The target is an Hpt domain protein from Bermanella.

Target sequence: MSSIDQHQMSELKEIMEDDFQDLIDTYLRDTERKLSDIQQALDAGDSQKVGELAHSLKGASANICALPLSELCATLERQGKSNDLQSSPQILQSIQTEYQSVKTALNQL

Starting nanobody, numbered sequentially along the chain rather than by an antibody scheme: QVQLQESGGGLVQPGGSLRLSCAASGTDFSRHFMGWYRQAPGKERELVASIIGRRRINYAESVEGRFTISRDNVKNTLYLQMNSLKPEDTAMYYCRDEFYDSWGQGTQVTVSS

This is the structural model for those sequences.
């Protein structure tokens, strides 16, 4: 599965018209802040905050057609809601790696 | 983070009108991916209206023709104009940033004679 669904992205671009680039720029900027916030919440053992931030990133990633990233965020969200952060550092690392692939794909549009 | 604050609810007679407002801060996405939801006592929260970009506006069948969603990009505010209100429209109304799945605190609308 590619990092970005090209067909859905083409449809999104058509729907957003002149707002498309602003959507992408804002997603990238906000996601980098949110990944830092997730790391801080994880370091603090704040499972509720991890779940809340992961939920937000899951939704945003699905909306820009980054389904693999969204699925990783769903896993982290589930771990936060379960108050079970044992595997969360590994999932966050996978999220960061997948985000770099998403970022590269979005910058090539 | 996105912060959403609803206002404009209240008590109104059947057939009356209200205009709900949702002030958004923290991201420009709130002007592009927004929705209104409502929750009546004992029921699940349901979509009332949504707006994505300029063209994609959807309404629940129960409110179509009576409610209008709109936004003001300068004020970063989402609106729901509610006309021809019925007792079954009584609910807590929430705005939602669909992109980040963030919710406001809600504003109560009560339609009663």
């Amino acid at each position: 599965m590619s990092s970005i669904d090209q067909h859905q992205m083409s449809e999104l671009k058509e729907i957003m018209e002149d707002d498309f680039q602003d959507l992408i720029d804002t997603y990238l900027r906000d996601t980098e802040r949110k990944l830092s916030d997730i790391q801080q919440a994880l370091d603090a053992g704040d499972s509720q905050k991890v779940g809340e931030l992961a939920h937000s990133l899951k939704g945003a990633s699905a909306n820009i057609c980054a389904l693999p990233l969204s699925e990783l965020c769903a896993t982290l969200e589930r771990q936060g809601k379960s108050n079970d952060l044992q595997s969360s550092p590994q999932i966050l690392q996978s999220i960061q790696t997948e985000y770099q692939s998403v970022k590269t794909a979005l910058n090539q549009l | 983070q996105v912060q959403l604050q609803e206002s404009g609810g209240g008590l109104v007679q059947p057939g009356g009108s209200l205009r709900l407002s949702c002030a958004a801060s923290g991201t420009d996405f709130s002007r592009h991916f927004m929705g209104w939801y409502r929750q009546a006592p004992g029921k699940e929260r349901e979509l009332v209206a949504s707006i994505i970009g300029r063209r994609r506006i959807n309404y629940a069948e129960s409110v179509e023709g009576r409610f209008t969603i709109s936004r003001d990009n300068v004020k970063n505010t989402l609106y729901l104009q509610m006309n021809s209100l019925k007792p079954e429209d009584t609910a807590m109304y929430y705005c939602r940033d669909e992109f980040y799945d963030s919710w406001g605190q809600g504003t109560q609308v009560t339609v009663s004679s």

Every structure and every statement about binding here comes from computation, not from experiment.

We begin with R55K+Y100S+D101Y, and predicted affinity decreases relative to the starting nanobody. The edits keep a positive charge in CDR2, while in CDR3 they remove an acid and move a tyrosine along by one place. Neither design settles into a reliable position on the target, so there are no contacts to explain the drop.

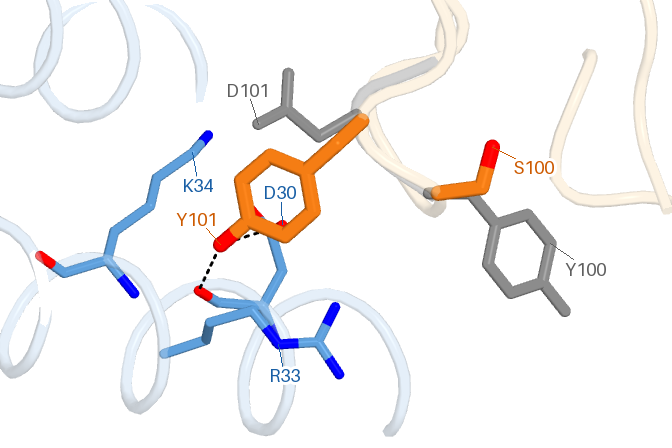
Y100S and D101Y near target D30, R33 and K34, with the old binder laid onto the new pose, old side chains gray, new ones orange and target residues blue. Dashes in these pictures mark polar contacts in a single prediction; only those that persist from model to model count as bonds in the text.

Next comes G53F+F99L, which is expected to be a weaker binder than the start. It puts a large ring on a CDR2 glycine and takes one out of CDR3. The docking remains too uncertain to say which matters.

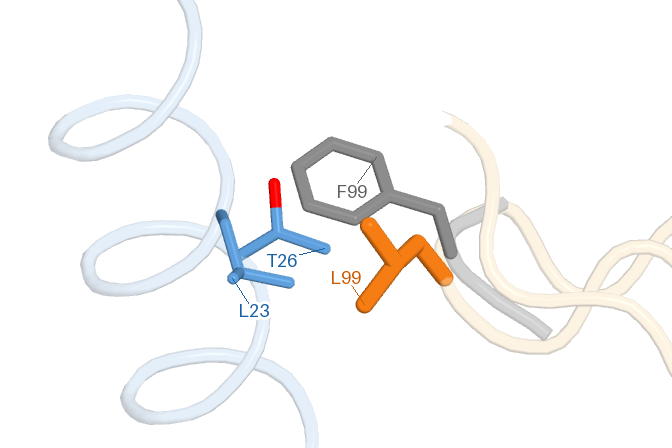
F99L near target L23 and T26, with the old binder superimposed on the new pose.

F29Y+F99Y is a poorer predicted binder than the start. Each edit only adds a hydroxyl to a ring, one in CDR1 and one in CDR3, but we have no trustworthy model of what those hydroxyls face.

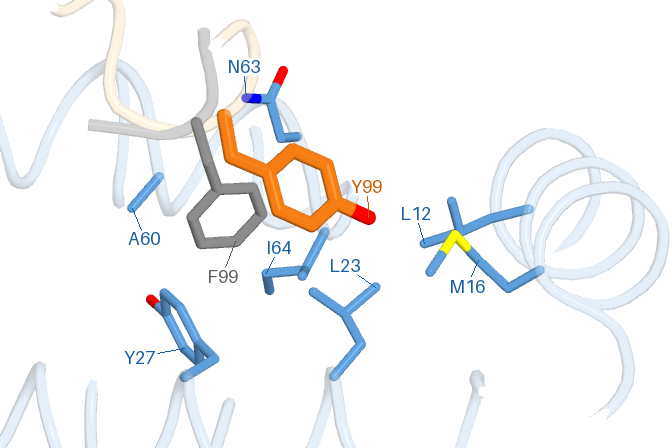
F99Y among target residues including L23, Y27, A60 and N63.

With T27S+Y100A, predicted affinity decreases. The nanobody loses a methyl group in CDR1 and a whole aromatic ring in CDR3. Its placement is still unresolved, and the start remains the running best.

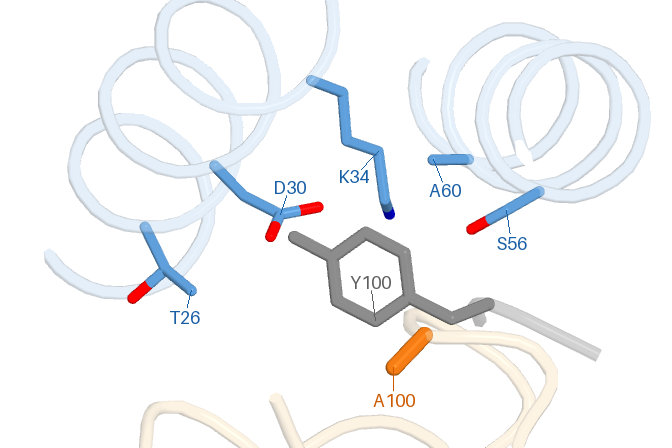
Y100A with target D30, K34, S56 and A60 nearby.

F33V+E98N is predicted to impair binding. It shrinks a hydrophobic side chain in CDR1 and removes a negative charge from CDR3, with no dependable interface to show us the consequences.

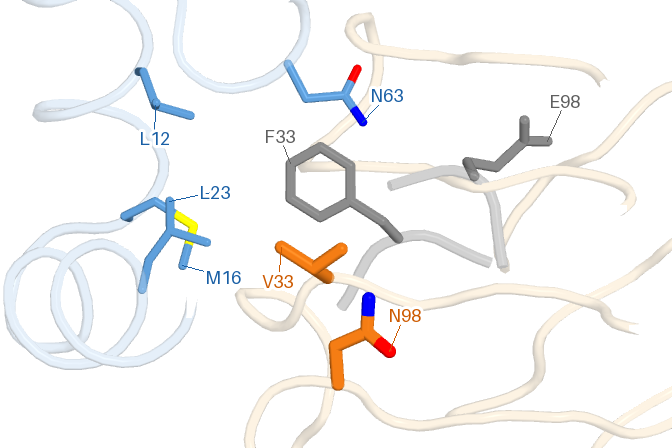
F33V and E98N beside target L12, M16, L23 and N63.

For F29D+R56M+D101N, the prediction is weaker binding than the start. An aromatic residue in CDR1 becomes an acid, and the other two loops each lose a charge. The model cannot place this variant with confidence either.

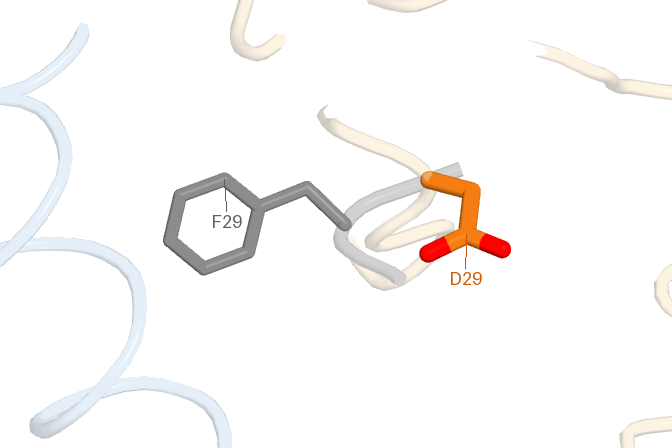
F29D, with the old binder overlaid on the new pose and no target residue close enough to draw.

Now take R54P, for which predicted affinity increases greatly. A defined complex appears, with the new CDR2 proline resting against target M16 and E17. Proline restricts the backbone and offers a compact nonpolar ring, so it may both steady the loop and suit the methionine better than a long, charged arginine. The edit comes alone, so it earns the credit, and this variant becomes the running best.

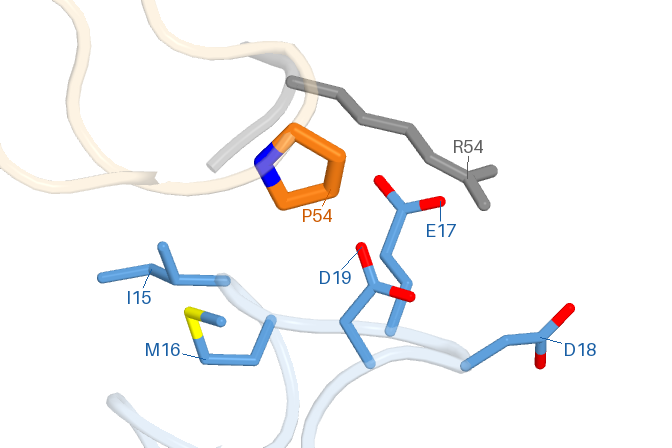
R54P beside the target stretch from I15 to D19.

On that background, H32W+E98D is expected to be a much stronger binder. In CDR1, the histidine lies against target M16 and D19 and hydrogen-bonds to D19. Tryptophan keeps all of that and extends to target D22 and L23, plausibly because its larger ring covers more surface while still carrying an NH donor. Binder position 98 holds a backbone hydrogen bond to target N63 with either acid, and binder P54 loses touch with target E17. The contacts point to the tryptophan, though the edits are not separated. Both are carried forward.

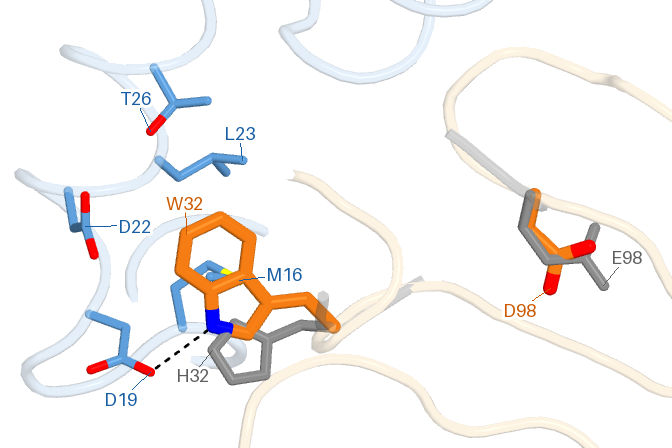
H32W and E98D, with target M16, D19, D22, L23 and T26.

W32R+Y100W is predicted to bind far more weakly than the running best. The arginine forms salt bridges with target D19 and D22 but no longer reaches L23. In CDR3, the tryptophan gains contact with target Y27 and L57 and a backbone hydrogen bond to S56, yet loses the tyrosine's hydrogen bond to target D30. Binder D101 also drops its backbone bond to target H55. Exposed salt bridges compete with water, so they may be poor compensation for a well-seated ring.

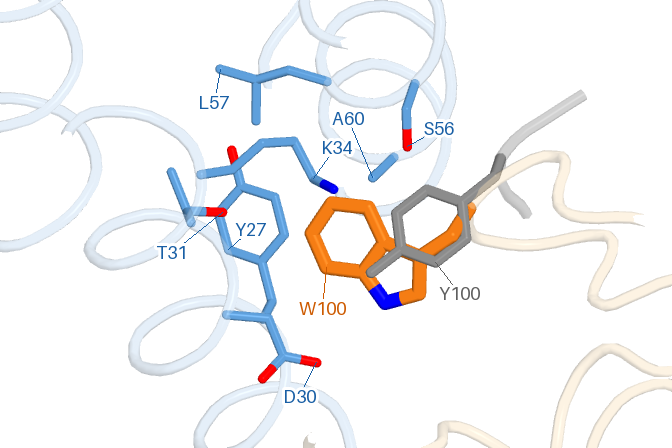
Y100W among target residues including Y27, D30, K34, S56, L57 and A60.

W32L+Y100H+D101T is a much poorer predicted binder, and the defined complex is gone. Leucine cannot donate the tryptophan's hydrogen bond to target D19, and the shorter histidine may fall short of target D30. The third edit replaces a residue that leans on target H55. Any of these could contribute.

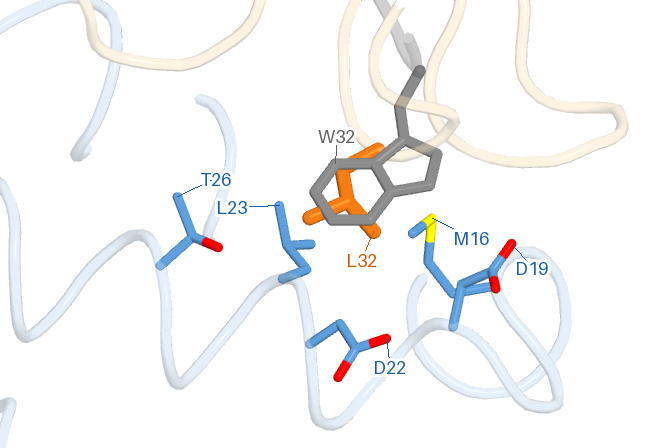
W32L facing target M16, D19, D22, L23 and T26.

With W32V+F99D, predicted affinity decreases sharply and the docking becomes unreliable. In the running best, binder F99 sits against target L23, Y27, A60 and N63, with backbone hydrogen bonds to the last two. Aspartate would bring a charge into this largely nonpolar patch, while valine offers little of the surface of binder W32.

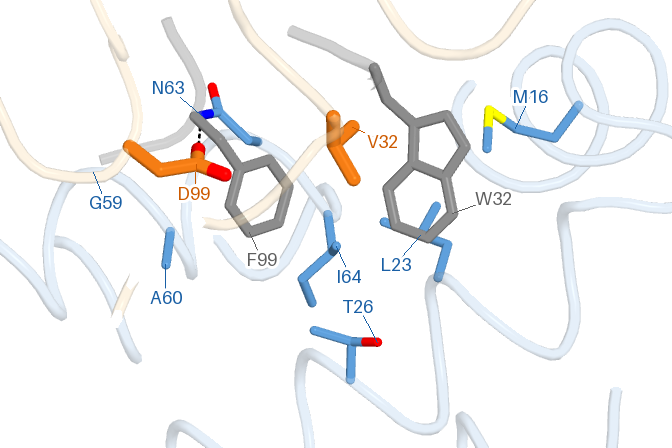
W32V and F99D, with target M16, L23, A60, N63 and their neighbors.

F33V+P54T is predicted to impair binding severely. The valine makes no lasting contact where phenylalanine meets target M16 and L23. The threonine residue gains a backbone hydrogen bond to target D19 but gives up the proline's contact with M16. Binder W32 also loses its bond to target D19, and binder R55 no longer lies against target E17. Both edits withdraw from the methionine, which suggests that covering it matters.

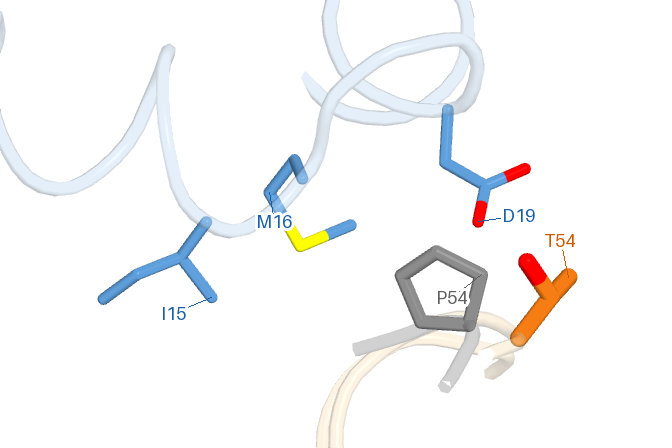
P54T next to target I15, M16 and D19.

D28A+R55N+N58K is predicted to improve binding. Binder D28 touches target T26 but sits close to target D30, acid against acid. Alanine only grazes them and removes that likely repulsion, and neighboring binder F29 now reaches D30. In CDR2, asparagine replaces a salt bridge to target E17 with a hydrogen bond, while position 58 has no consistent contact before or after. Binder P54 gains target D19, and binder F33 loses target L23. Charge relief is a reasonable explanation, though not an isolated one. All three edits enter the running best.

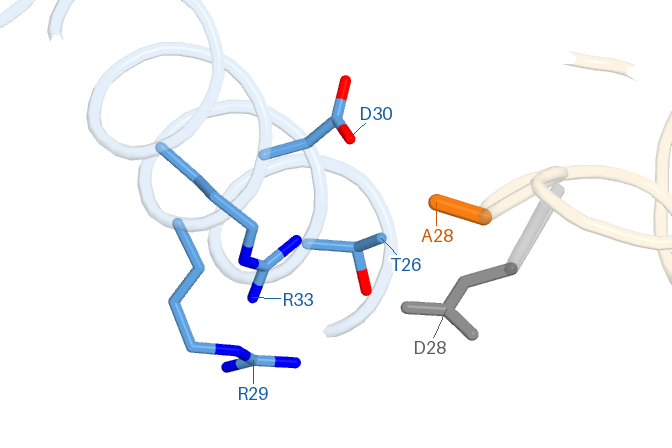
D28A near target T26, R29, D30 and R33.

R31Y+F33L+S102H is expected to be a far weaker binder than that design. Tyrosine gives up the arginine's salt bridge to target D22, leucine gives up the phenylalanine's contact with target M16, and neither finds a steady replacement. Binder position 102 just brushes target H55 and S56 either way. Binder F29 also slips off target Y27 and D30, and binder Y100 loses its hydrogen bond to target K34, so the disturbance seems to spread beyond the edited sites.

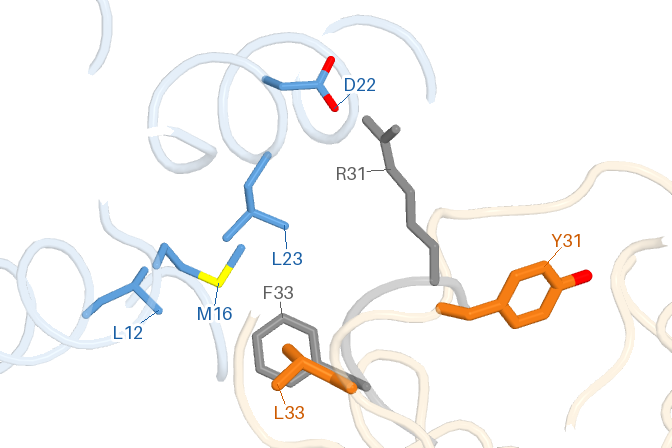
R31Y and F33L with target L12, M16, D22 and L23.

For W32K+P54R, predicted affinity decreases steeply. Lysine still touches target M16 and D19, but lacks the tryptophan's hydrogen bond and its reach to D22 and L23. The restored arginine leaves target M16 for a salt bridge with D18 and a backbone hydrogen bond to D19. The nanobody shifts, losing binder R31's salt bridge and part of binder F29's footprint. Positive charge looks attractive beside so many acids, but shape appears to count for more here.

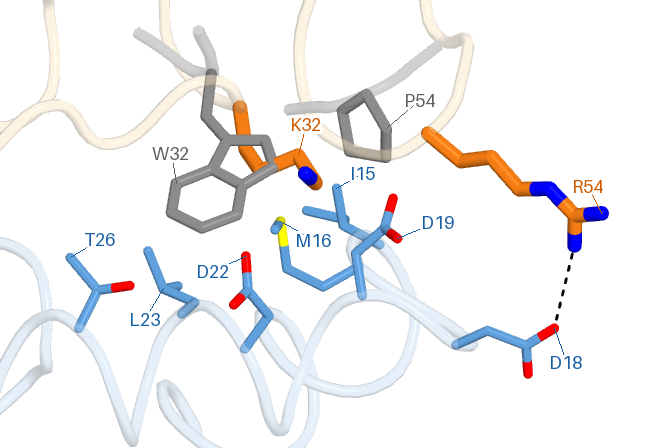
W32K and P54R along target residues including M16, D18, D19, D22 and L23.

F29W+G53Y+R56K is predicted to bind much more weakly. Binder F29 nestles against target L23, T26, Y27 and D30, whereas tryptophan holds none of them, perhaps because it is too large for the site. In CDR2, the tyrosine only skims target M16 and D19, and lysine retains little of the arginine's contact with target I15. Binder F33 regains target L23, but binder P54 lets go of target M16 and binder Y100 of target K34. Larger rings do not automatically make a larger interface.

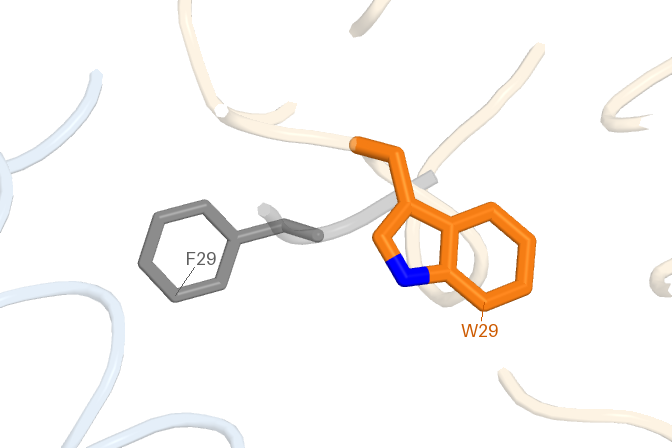
F29W, with the old binder laid onto the new pose and no target residue within drawing distance.

W32F+F33T+P54R is a far poorer predicted binder. Phenylalanine at binder position 32 touches target L23 and T26 but abandons M16 and D19, and it has no donor for the hydrogen bond. The threonine and arginine leave target M16 too, with position 54 making a backbone bond to D19. The nanobody moves, and although binder R56 gains bonds to target I15 and E17 and binder F99 reaches target Y27, binder F29 loses L23, T26 and Y27. An aromatic ring alone may not be enough at position 32, though the other edits cloud that reading.

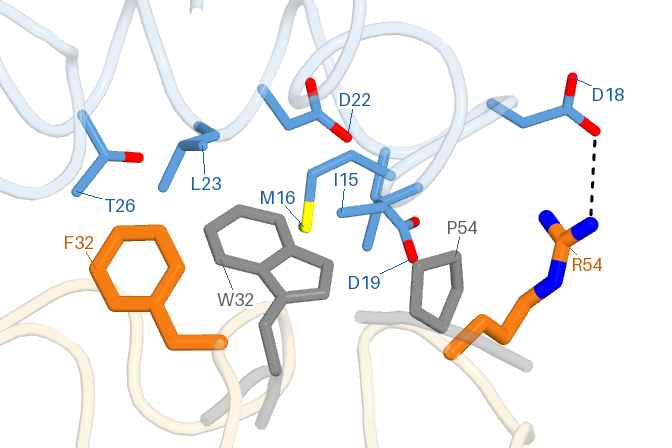
W32F and P54R with target residues including M16, D19, L23 and T26.

With I52Y+N55H+F99Q, predicted affinity decreases greatly, and no reliable complex remains. The CDR2 edits put bulkier residues where isoleucine meets target I15 and asparagine bonds to target E17. In CDR3, a polar amide replaces the ring beside target L23 and A60. Crowding and lost hydrophobic contact are both possible causes.

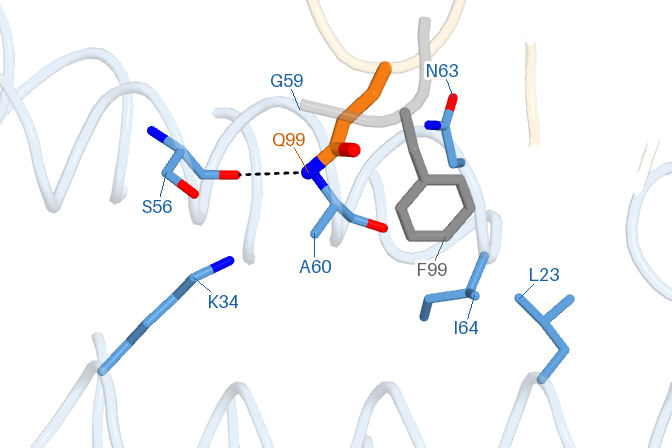
F99Q among target residues including L23, A60, N63 and I64.

F33L+F99V+Y100F is expected to be a much weaker binder, and its placement is uncertain. All three new residues are hydrophobic, but leucine and valine are smaller than the rings they replace. Phenylalanine also lacks the hydroxyl that presumably lets binder Y100 bond to target D30 and K34. Hydrophobicity alone does not seem sufficient.

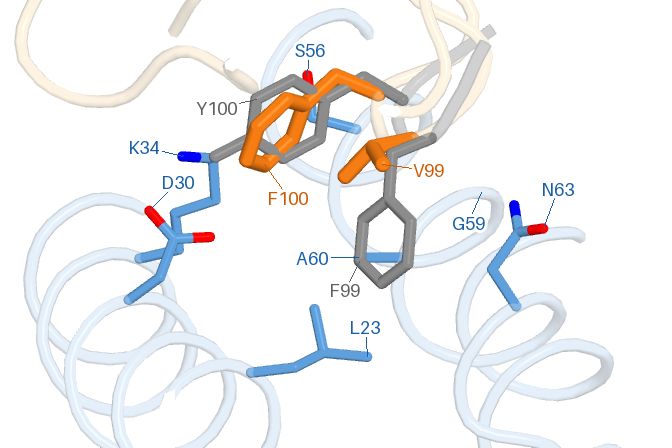
F99V and Y100F near target L23, D30, K34, A60 and N63, with the variant laid onto the earlier design's pose.

The best design overall therefore carries D28A+H32W+R54P+R55N+N58K+E98D. It is a far better predicted binder than the start, with a confidently modelled interface.

Its sequence is: QVQLQESGGGLVQPGGSLRLSCAASGTAFSRWFMGWYRQAPGKERELVASIIGPNRIKYAESVEGRFTISRDNVKNTLYLQMNSLKPEDTAMYYCRDDFYDSWGQGTQVTVSS

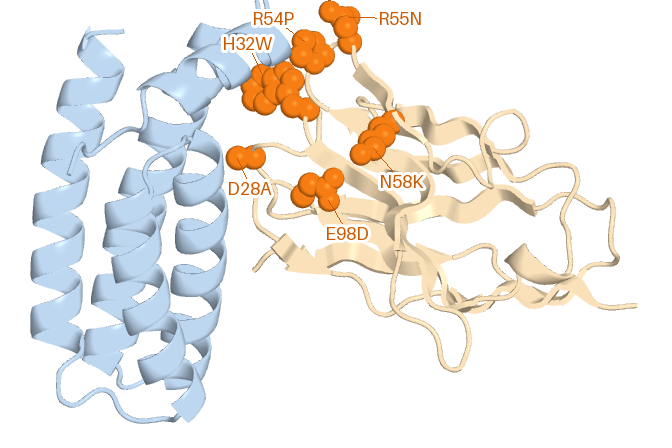
The final complex, with the target pale blue, the binder pale orange and side chains that differ from the start as orange spheres.

So what does this target want? The predictions favor fitted nonpolar cover over target I15, M16 and L23, with hydrogen bonds to the polar residues around them. In CDR1, that means a large ring with a donor at position 32, where tryptophan spans target M16 to L23 and bonds to D19. It is supported by phenylalanines at 29 and 33, an arginine at 31 for target D22, and a small neutral residue at 28.

In CDR2, the predictions favor proline at 54 against target M16, the only edit tested on its own. Binder I52 and R56 cover target I15, and binder N55 bonds to target E17. In CDR3, they favor phenylalanine at 99 beside target L23, A60 and N63, and tyrosine at 100 for target D30 and K34, with binder D101 bonding to target H55 through the backbone.

Since most edits come in groups, the cautions are inferences. The predictions argue against an acid at binder position 28, against shrinking the rings at 32, 33 and 99, against extra bulk at 29 and 53, and against trading close-fitting rings for positive charges just because the target surface is acidic.